# Nanobody substitutions against a bacterial polymerase nucleotidyl transferase domain-containing protein

Target sequence: MNGDTKTRAVIKKLVQRLVAGYAPEKIILFGSYAYGRPDADSDIDLLIIKATRERFFDRLDTVRRVTTGTHPHIPFEPIVLTPKEVERRVKAGDQFLSEILQKGEVLYAA

Starting nanobody (VHH), numbered sequentially along the chain: EVQLVESGGGLVQAGGSLRLSCVASGITFDPYYMAWYRQPPGNERDWVATIVGKKKKYADSVKGRFTVSRDNAKNTLYLQMNSLEPEDTATYYCWDFRFDIWGQGTLVTVSS

Folding the sequences together gives this model.
Amino acid sequence: MNGDTKTRAVIKKLVQRLVAGYAPEKIILFGSYAYGRPDADSDIDLLIIKATRERFFDRLDTVRRVTTGTHPHIPFEPIVLTPKEVERRVKAGDQFLSEILQKGEVLYAA
Amino acid sequence: EVQLVESGGGLVQAGGSLRLSCVASGITFDPYYMAWYRQPPGNERDWVATIVGKKKKYADSVKGRFTVSRDNAKNTLYLQMNSLEPEDTATYYCWDFRFDIWGQGTLVTVSS
């Protein structure tokens, strides 16, 4: 079983855990696994869009607790933004987010 | 109180280089999501570059000439600007997502 197949299984499990434990509005895969060429050191990069009043680092702590044990050998790099934060950054011309929204793979949408 | 302070701007001739610094005060150990913007005279603020964790993205107009980097030990974001052109003349701002704050800016003037 090749590494990409195993990584996709991990991604699916991450999504299931996030939907069940955090209830985000949307989860988007970006980076190498979405539109690049992943290698052994590539991160799983997820943009998680969640309406919340949590502070930025509290969101990351919550996501990491909810997804513990799902990715023991693969770096996992979540970004958690609210819908308003995404809108504000896109309007400000942040092409890092615009690229994710345009090219990313939507794994879940509520 | 968290503040961002940009420095390193100045007058430079076309083809030259400058390195801008953005120092965060108020004790943060991981300025995870930061960006550089610039405002040319009489124009709106334009996005220049973003760094999120280890990921970096650049505006097409600066790609290959500018490099964003971060020194977490010094709580500092850098913008290395090479092969400067008169069109790069602007006040440069850093931005921190965590606090949604801007610095006061540092003026870069590129003469032909």

All structures and outcomes here come from computational prediction, not from an assay.

## Trial 1: Y32R

In a phrase, the prediction for Y32R is far worse than the starting design. The binder's Y32, in CDR1, rests against target F56, and arginine may suit that aromatic surface poorly. The variant cannot be placed reliably, so its contacts are unknown.

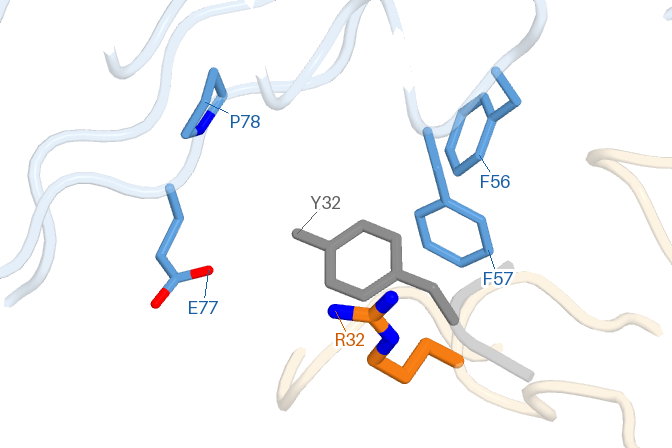
Y32R overlaid on the earlier pose near target F56, F57, E77 and P78, with the old side chain gray, the new one orange and target residues blue. Only one of the repeated predictions is pictured each time, with dashes for its possible hydrogen bonds; a bond that most other predictions lack is treated as absent in the text.

## Trial 2: Y33F

When Y33F is modeled, the complex is strongly destabilized. In CDR1, Y33 touches target L81 and hydrogen-bonds to target D94. Phenylalanine keeps L81 and adds target I79 and R89, but has no hydroxyl for D94. That bond appears to outweigh the extra packing, and the starting design remains the current lead.

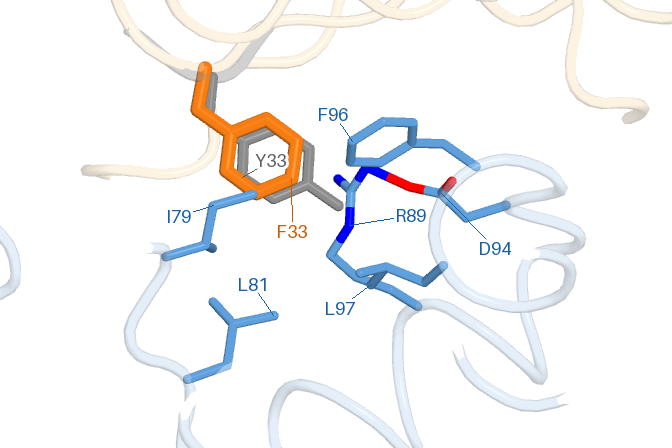
Y33F among target I79, L81, R89 and D94.

## Trial 3: R98G

In predicted binding, R98G makes the binder superior to the current lead. The CDR3 arginine lies against target F57, whereas glycine only grazes target F56 and F57. The binder's neighboring F99 now reaches F57, so removing the long side chain may let an aromatic ring take over. R98G is carried forward.

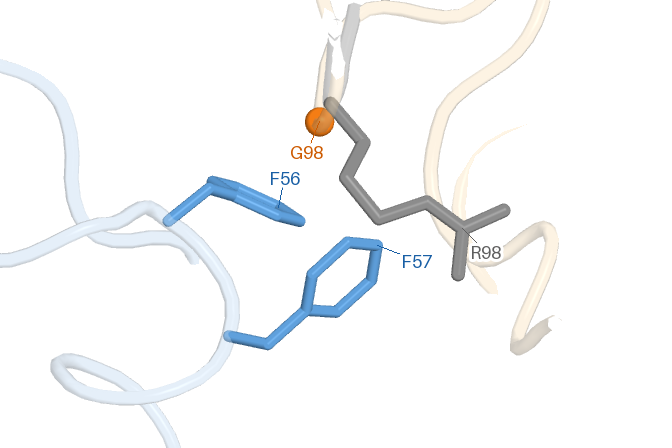
R98G beside target F56 and F57.

## Trial 4: K54R

The computed result for K54R is no real change from the current lead. Lysine and arginine at this CDR2 position both form a salt bridge with target D43, so either positive side chain seems to serve. K54 stays.

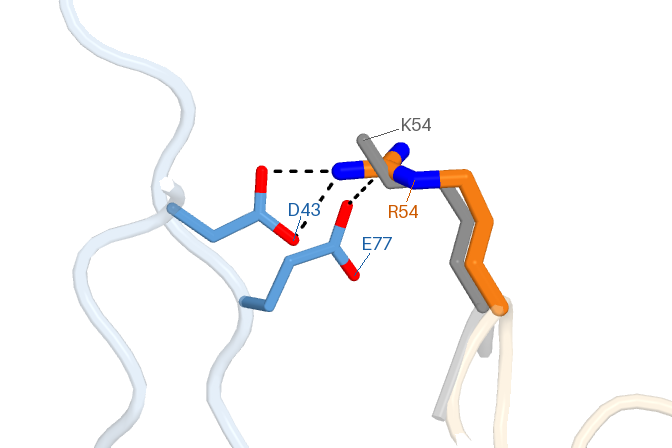
K54R near target D43 and E77.

## Trial 5: F97L

For F97L, the predicted call is little effect on binding. Leucine keeps this CDR3 position's contacts with target F56, L81 and R89 but loses E85. Elsewhere, binder Y33 gains target L97 and binder K55 gains target F30. A smaller hydrophobic side chain looks sufficient, but the current lead keeps F97.

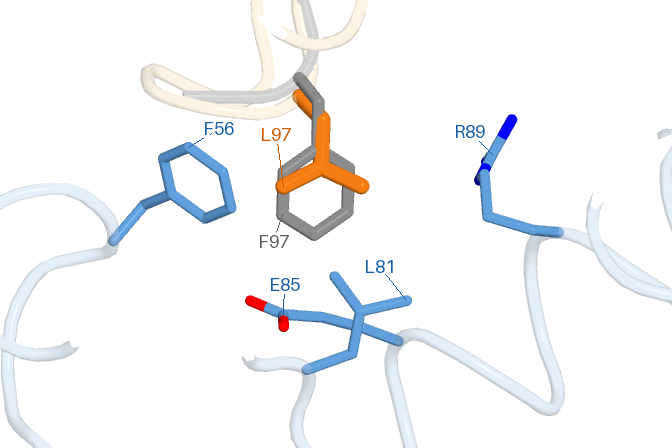
F97L among target F56, L81, E85 and R89.

## Trial 6: D30N/Y32E/K57Y/G98L

In short, D30N/Y32E/K57Y/G98L is predicted to be far worse than the current lead. In CDR1, N30 only brushes target F57, which D30 lay against. E32 meets F57 but gives up tyrosine's contacts with target F56 and L60 and its hydrogen bond to the P78 backbone. In CDR2, Y57 keeps target F96 but trades Q95 and the E99 salt bridge for F30 and a hydrogen bond to D45. In CDR3, L98 finds no lasting partner.

The pose shifts. Despite some new contacts, the hydrogen bonds from binder Y33 to target D94 and from framework Y37 to target R89 disappear. No single substitution can be blamed, and none is kept.

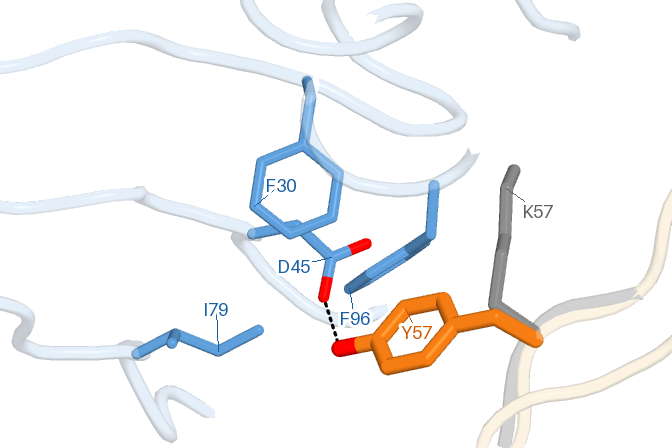
K57Y near target F30, D45, I79 and F96, with the old binder overlaid on the new pose.

## Trial 7: K55Y

Modeling K55Y gives a less stable complex than the current lead. In CDR2, K55 forms a salt bridge with target D45 and lies along target F96. Tyrosine keeps F96, adds target F30 and hydrogen-bonds to D45. A neutral hydroxyl is probably a poor replacement for the charge pair, and K55 stays.

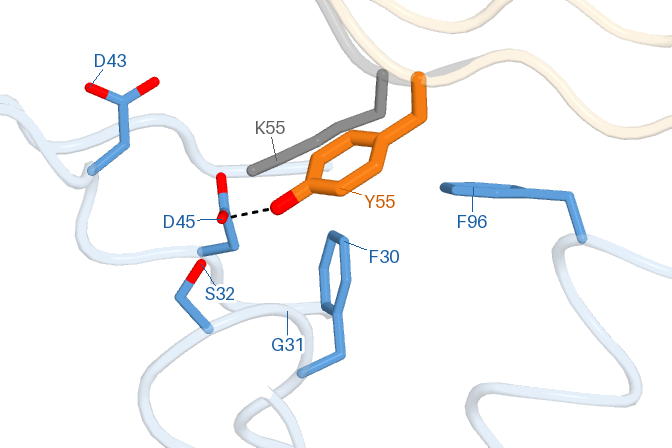
K55Y near target F30, D43, D45 and F96.

## Trial 8: K55R

K55R is expected to bind on par with the current lead. Arginine preserves the target D45 salt bridge and F96 contact, adding target F30, I79 and a hydrogen bond to the E77 backbone. Taken with K55Y, this suggests that positive charge matters more here than extra contacts. The current lead is unchanged.

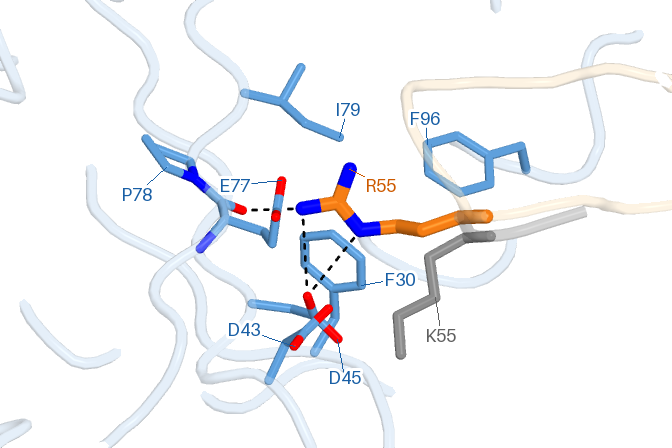
K55R among target F30, D45, E77, I79 and F96.

## Trial 9: D30S

D30S registers no computed change from the current lead. Aspartate sits against target F57, while serine hardly reaches it. This CDR1 contact seems to contribute little, and D30 stays.

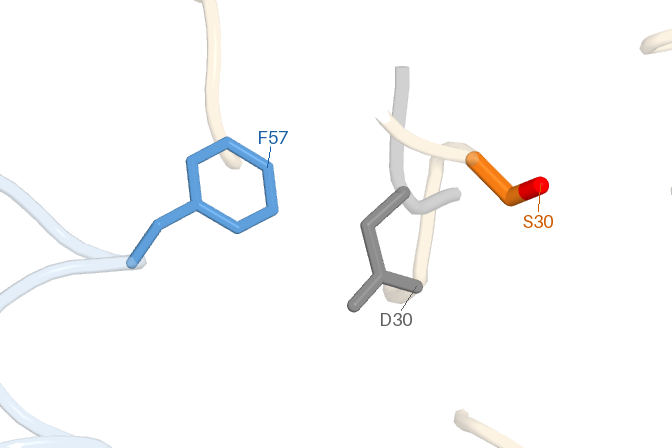
D30S beside target F57.

## Trial 10: F99W

The prediction for F99W is that binding stays about the same. Both rings at this CDR3 position lie against target F57, and the larger one finds no new partner. F99 stays.

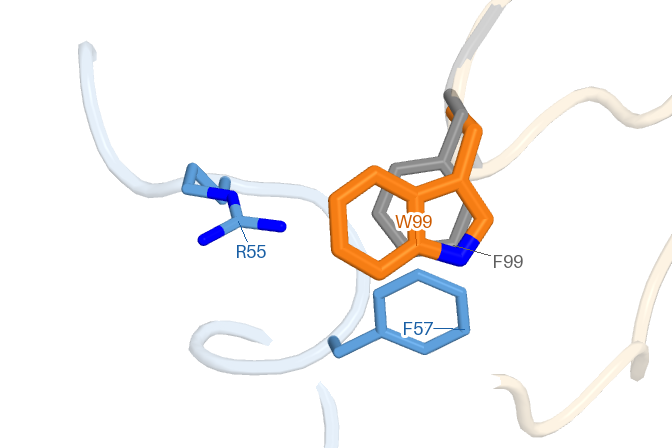
F99W near target R55 and F57.

## Trial 11: F29R

In a word, the prediction for F29R is better. F29, in CDR1, has no lasting contact with the target. Arginine reaches along target F57 and forms a salt bridge with D61, while binder Y33 gains target I79. Its long chain and charged tip plausibly suit an aromatic ring with an acid nearby. F29R joins R98G in the current lead.

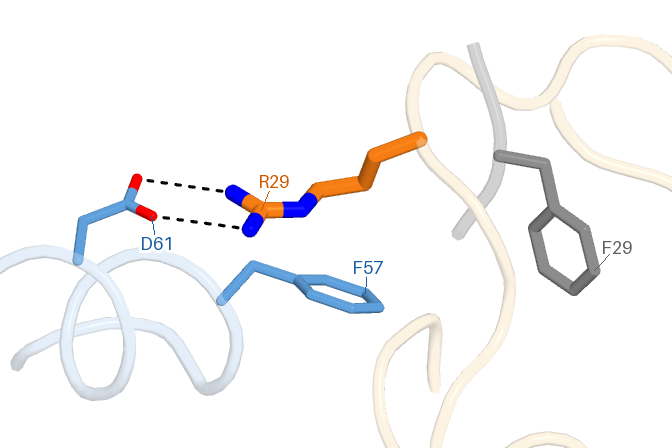
F29R beside target F57 and D61.

## Trial 12: F99Y

When F99Y is modeled, the complex is essentially unaffected. Tyrosine meets target F57 as phenylalanine and tryptophan do, suggesting that any of these rings will serve. The current lead keeps F99.

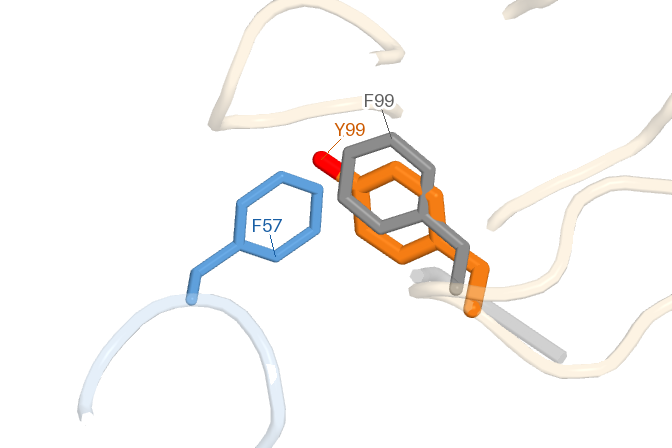
F99Y beside target F57.

## Trial 13: Y32F/K56T/F97L/F99Y

In predicted binding, Y32F/K56T/F97L/F99Y surpasses the current lead. F32 keeps target F56 but loses L60 and the hydrogen bonds to E77 and the P78 backbone. Binder position 56, in CDR2, makes no steady contact before or after. Binder L97 holds target F56, L81 and R89 but not E85, and Y99 stays against target F57. Binder Y33 exchanges target L81 for target L97, and binder Y37 gains target A92.

The contacts do not clearly explain the gain. F97L and F99Y are each neutral alone in earlier designs, and no one substitution can take the credit. All four are carried forward.

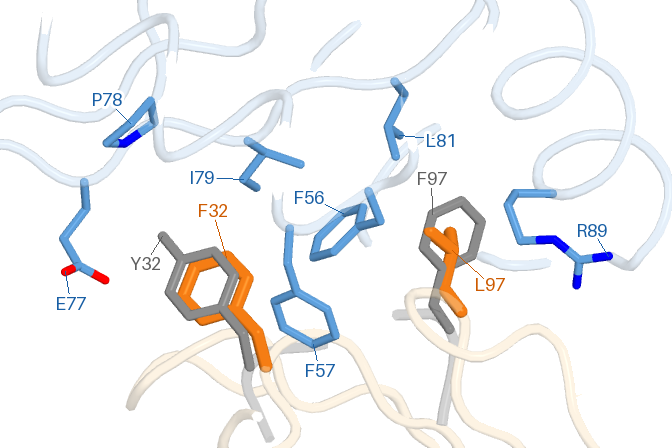
Y32F and F97L near target F56, E77, P78, L81 and R89.

## Trial 14: G98T

G98T is a computed regression from the current lead. Threonine presses against target F56 and F57, which glycine only skims. However, binder Y99 loses target F57, binder L97 loses target R89, and binder Y33 swaps target I79 for F96. As with arginine, a side chain here seems to keep the next residue's ring away from F57. G98 stays.

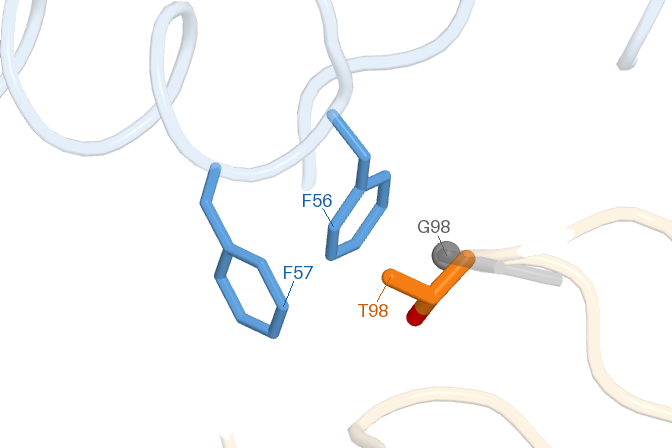
G98T beside target F56 and F57.

## Trial 15: F32Y

For F32Y, the predicted call is no appreciable effect on binding. Tyrosine keeps target F56 and restores the L60 contact and the hydrogen bonds to E77 and the P78 backbone. Given the arginine result, the ring appears to matter here and the hydroxyl to be optional. F32 stays.

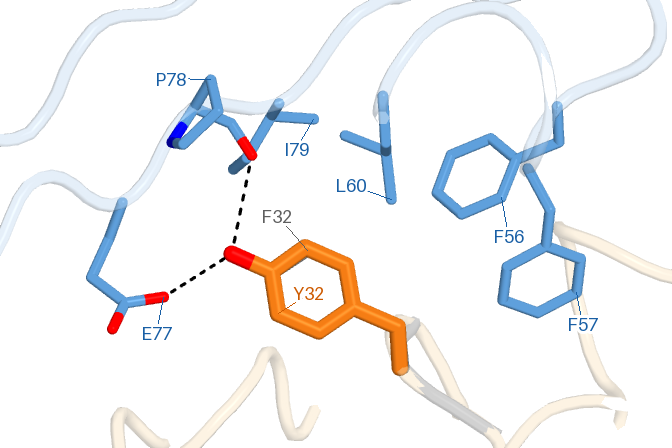
F32Y among target F56, L60, E77 and P78.

## Trial 16: V52D

Summed up, V52D is predicted to be far worse than the current lead. In CDR2, V52 sits against target I79 and F96, and aspartate retains only F96. Binder F32 also loses target F56, and binder Y33 trades target L97 for F96. Placing a carboxylate against this hydrophobic patch is the likely cost, and V52 stays.

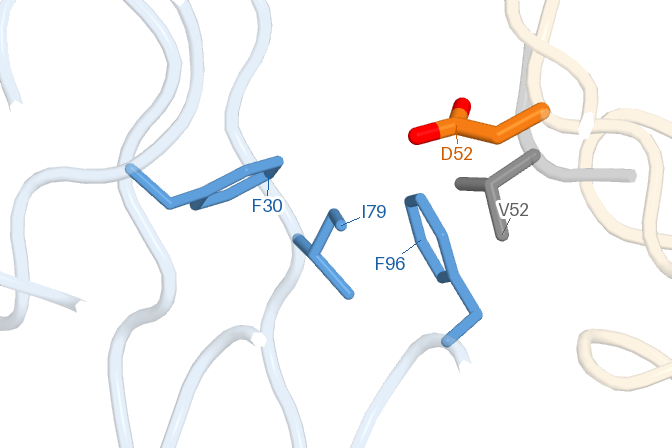
V52D near target F30, I79 and F96.

## The final design

The best design overall carries F29R/Y32F/K56T/F97L/R98G/F99Y. It is predicted to bind far better than the starting nanobody, with a confidently modeled interface.

Final sequence: EVQLVESGGGLVQAGGSLRLSCVASGITRDPFYMAWYRQPPGNERDWVATIVGKKTKYADSVKGRFTVSRDNAKNTLYLQMNSLEPEDTATYYCWDLGYDIWGQGTLVTVSS

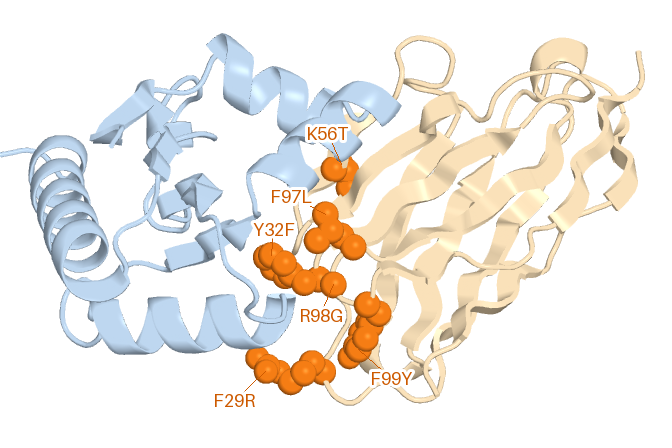
The final complex, with the target pale blue, the binder pale orange and side chains that differ from the start as orange spheres.

## What this target wants from a binder

Around target F56 and F57, the predictions favor phenylalanine or tyrosine at binder position 32, leucine or phenylalanine at 97, and an aromatic ring at 99, with glycine at 98 to leave room. Arginine at 29 adds a salt bridge to target D61.

Near target I79, D94 and F96, they favor tyrosine at binder position 33 for its hydrogen bond to D94, and hydrophobic valine at 52. Lysine or arginine at 54 and 55 suits the acidic target D43 and D45.

Other modeled binder contacts are never tested singly: Y37 and W95 with target R89, W47 with target G93 through Q95, T50 with target D94 and F96, and K57 with target F96 and E99.

The predictions argue against arginine at binder position 32, aspartate at 52, arginine or threonine at 98, and losing the hydroxyl at 33 or the charge at 55. Added contacts alone do not reliably improve predicted binding.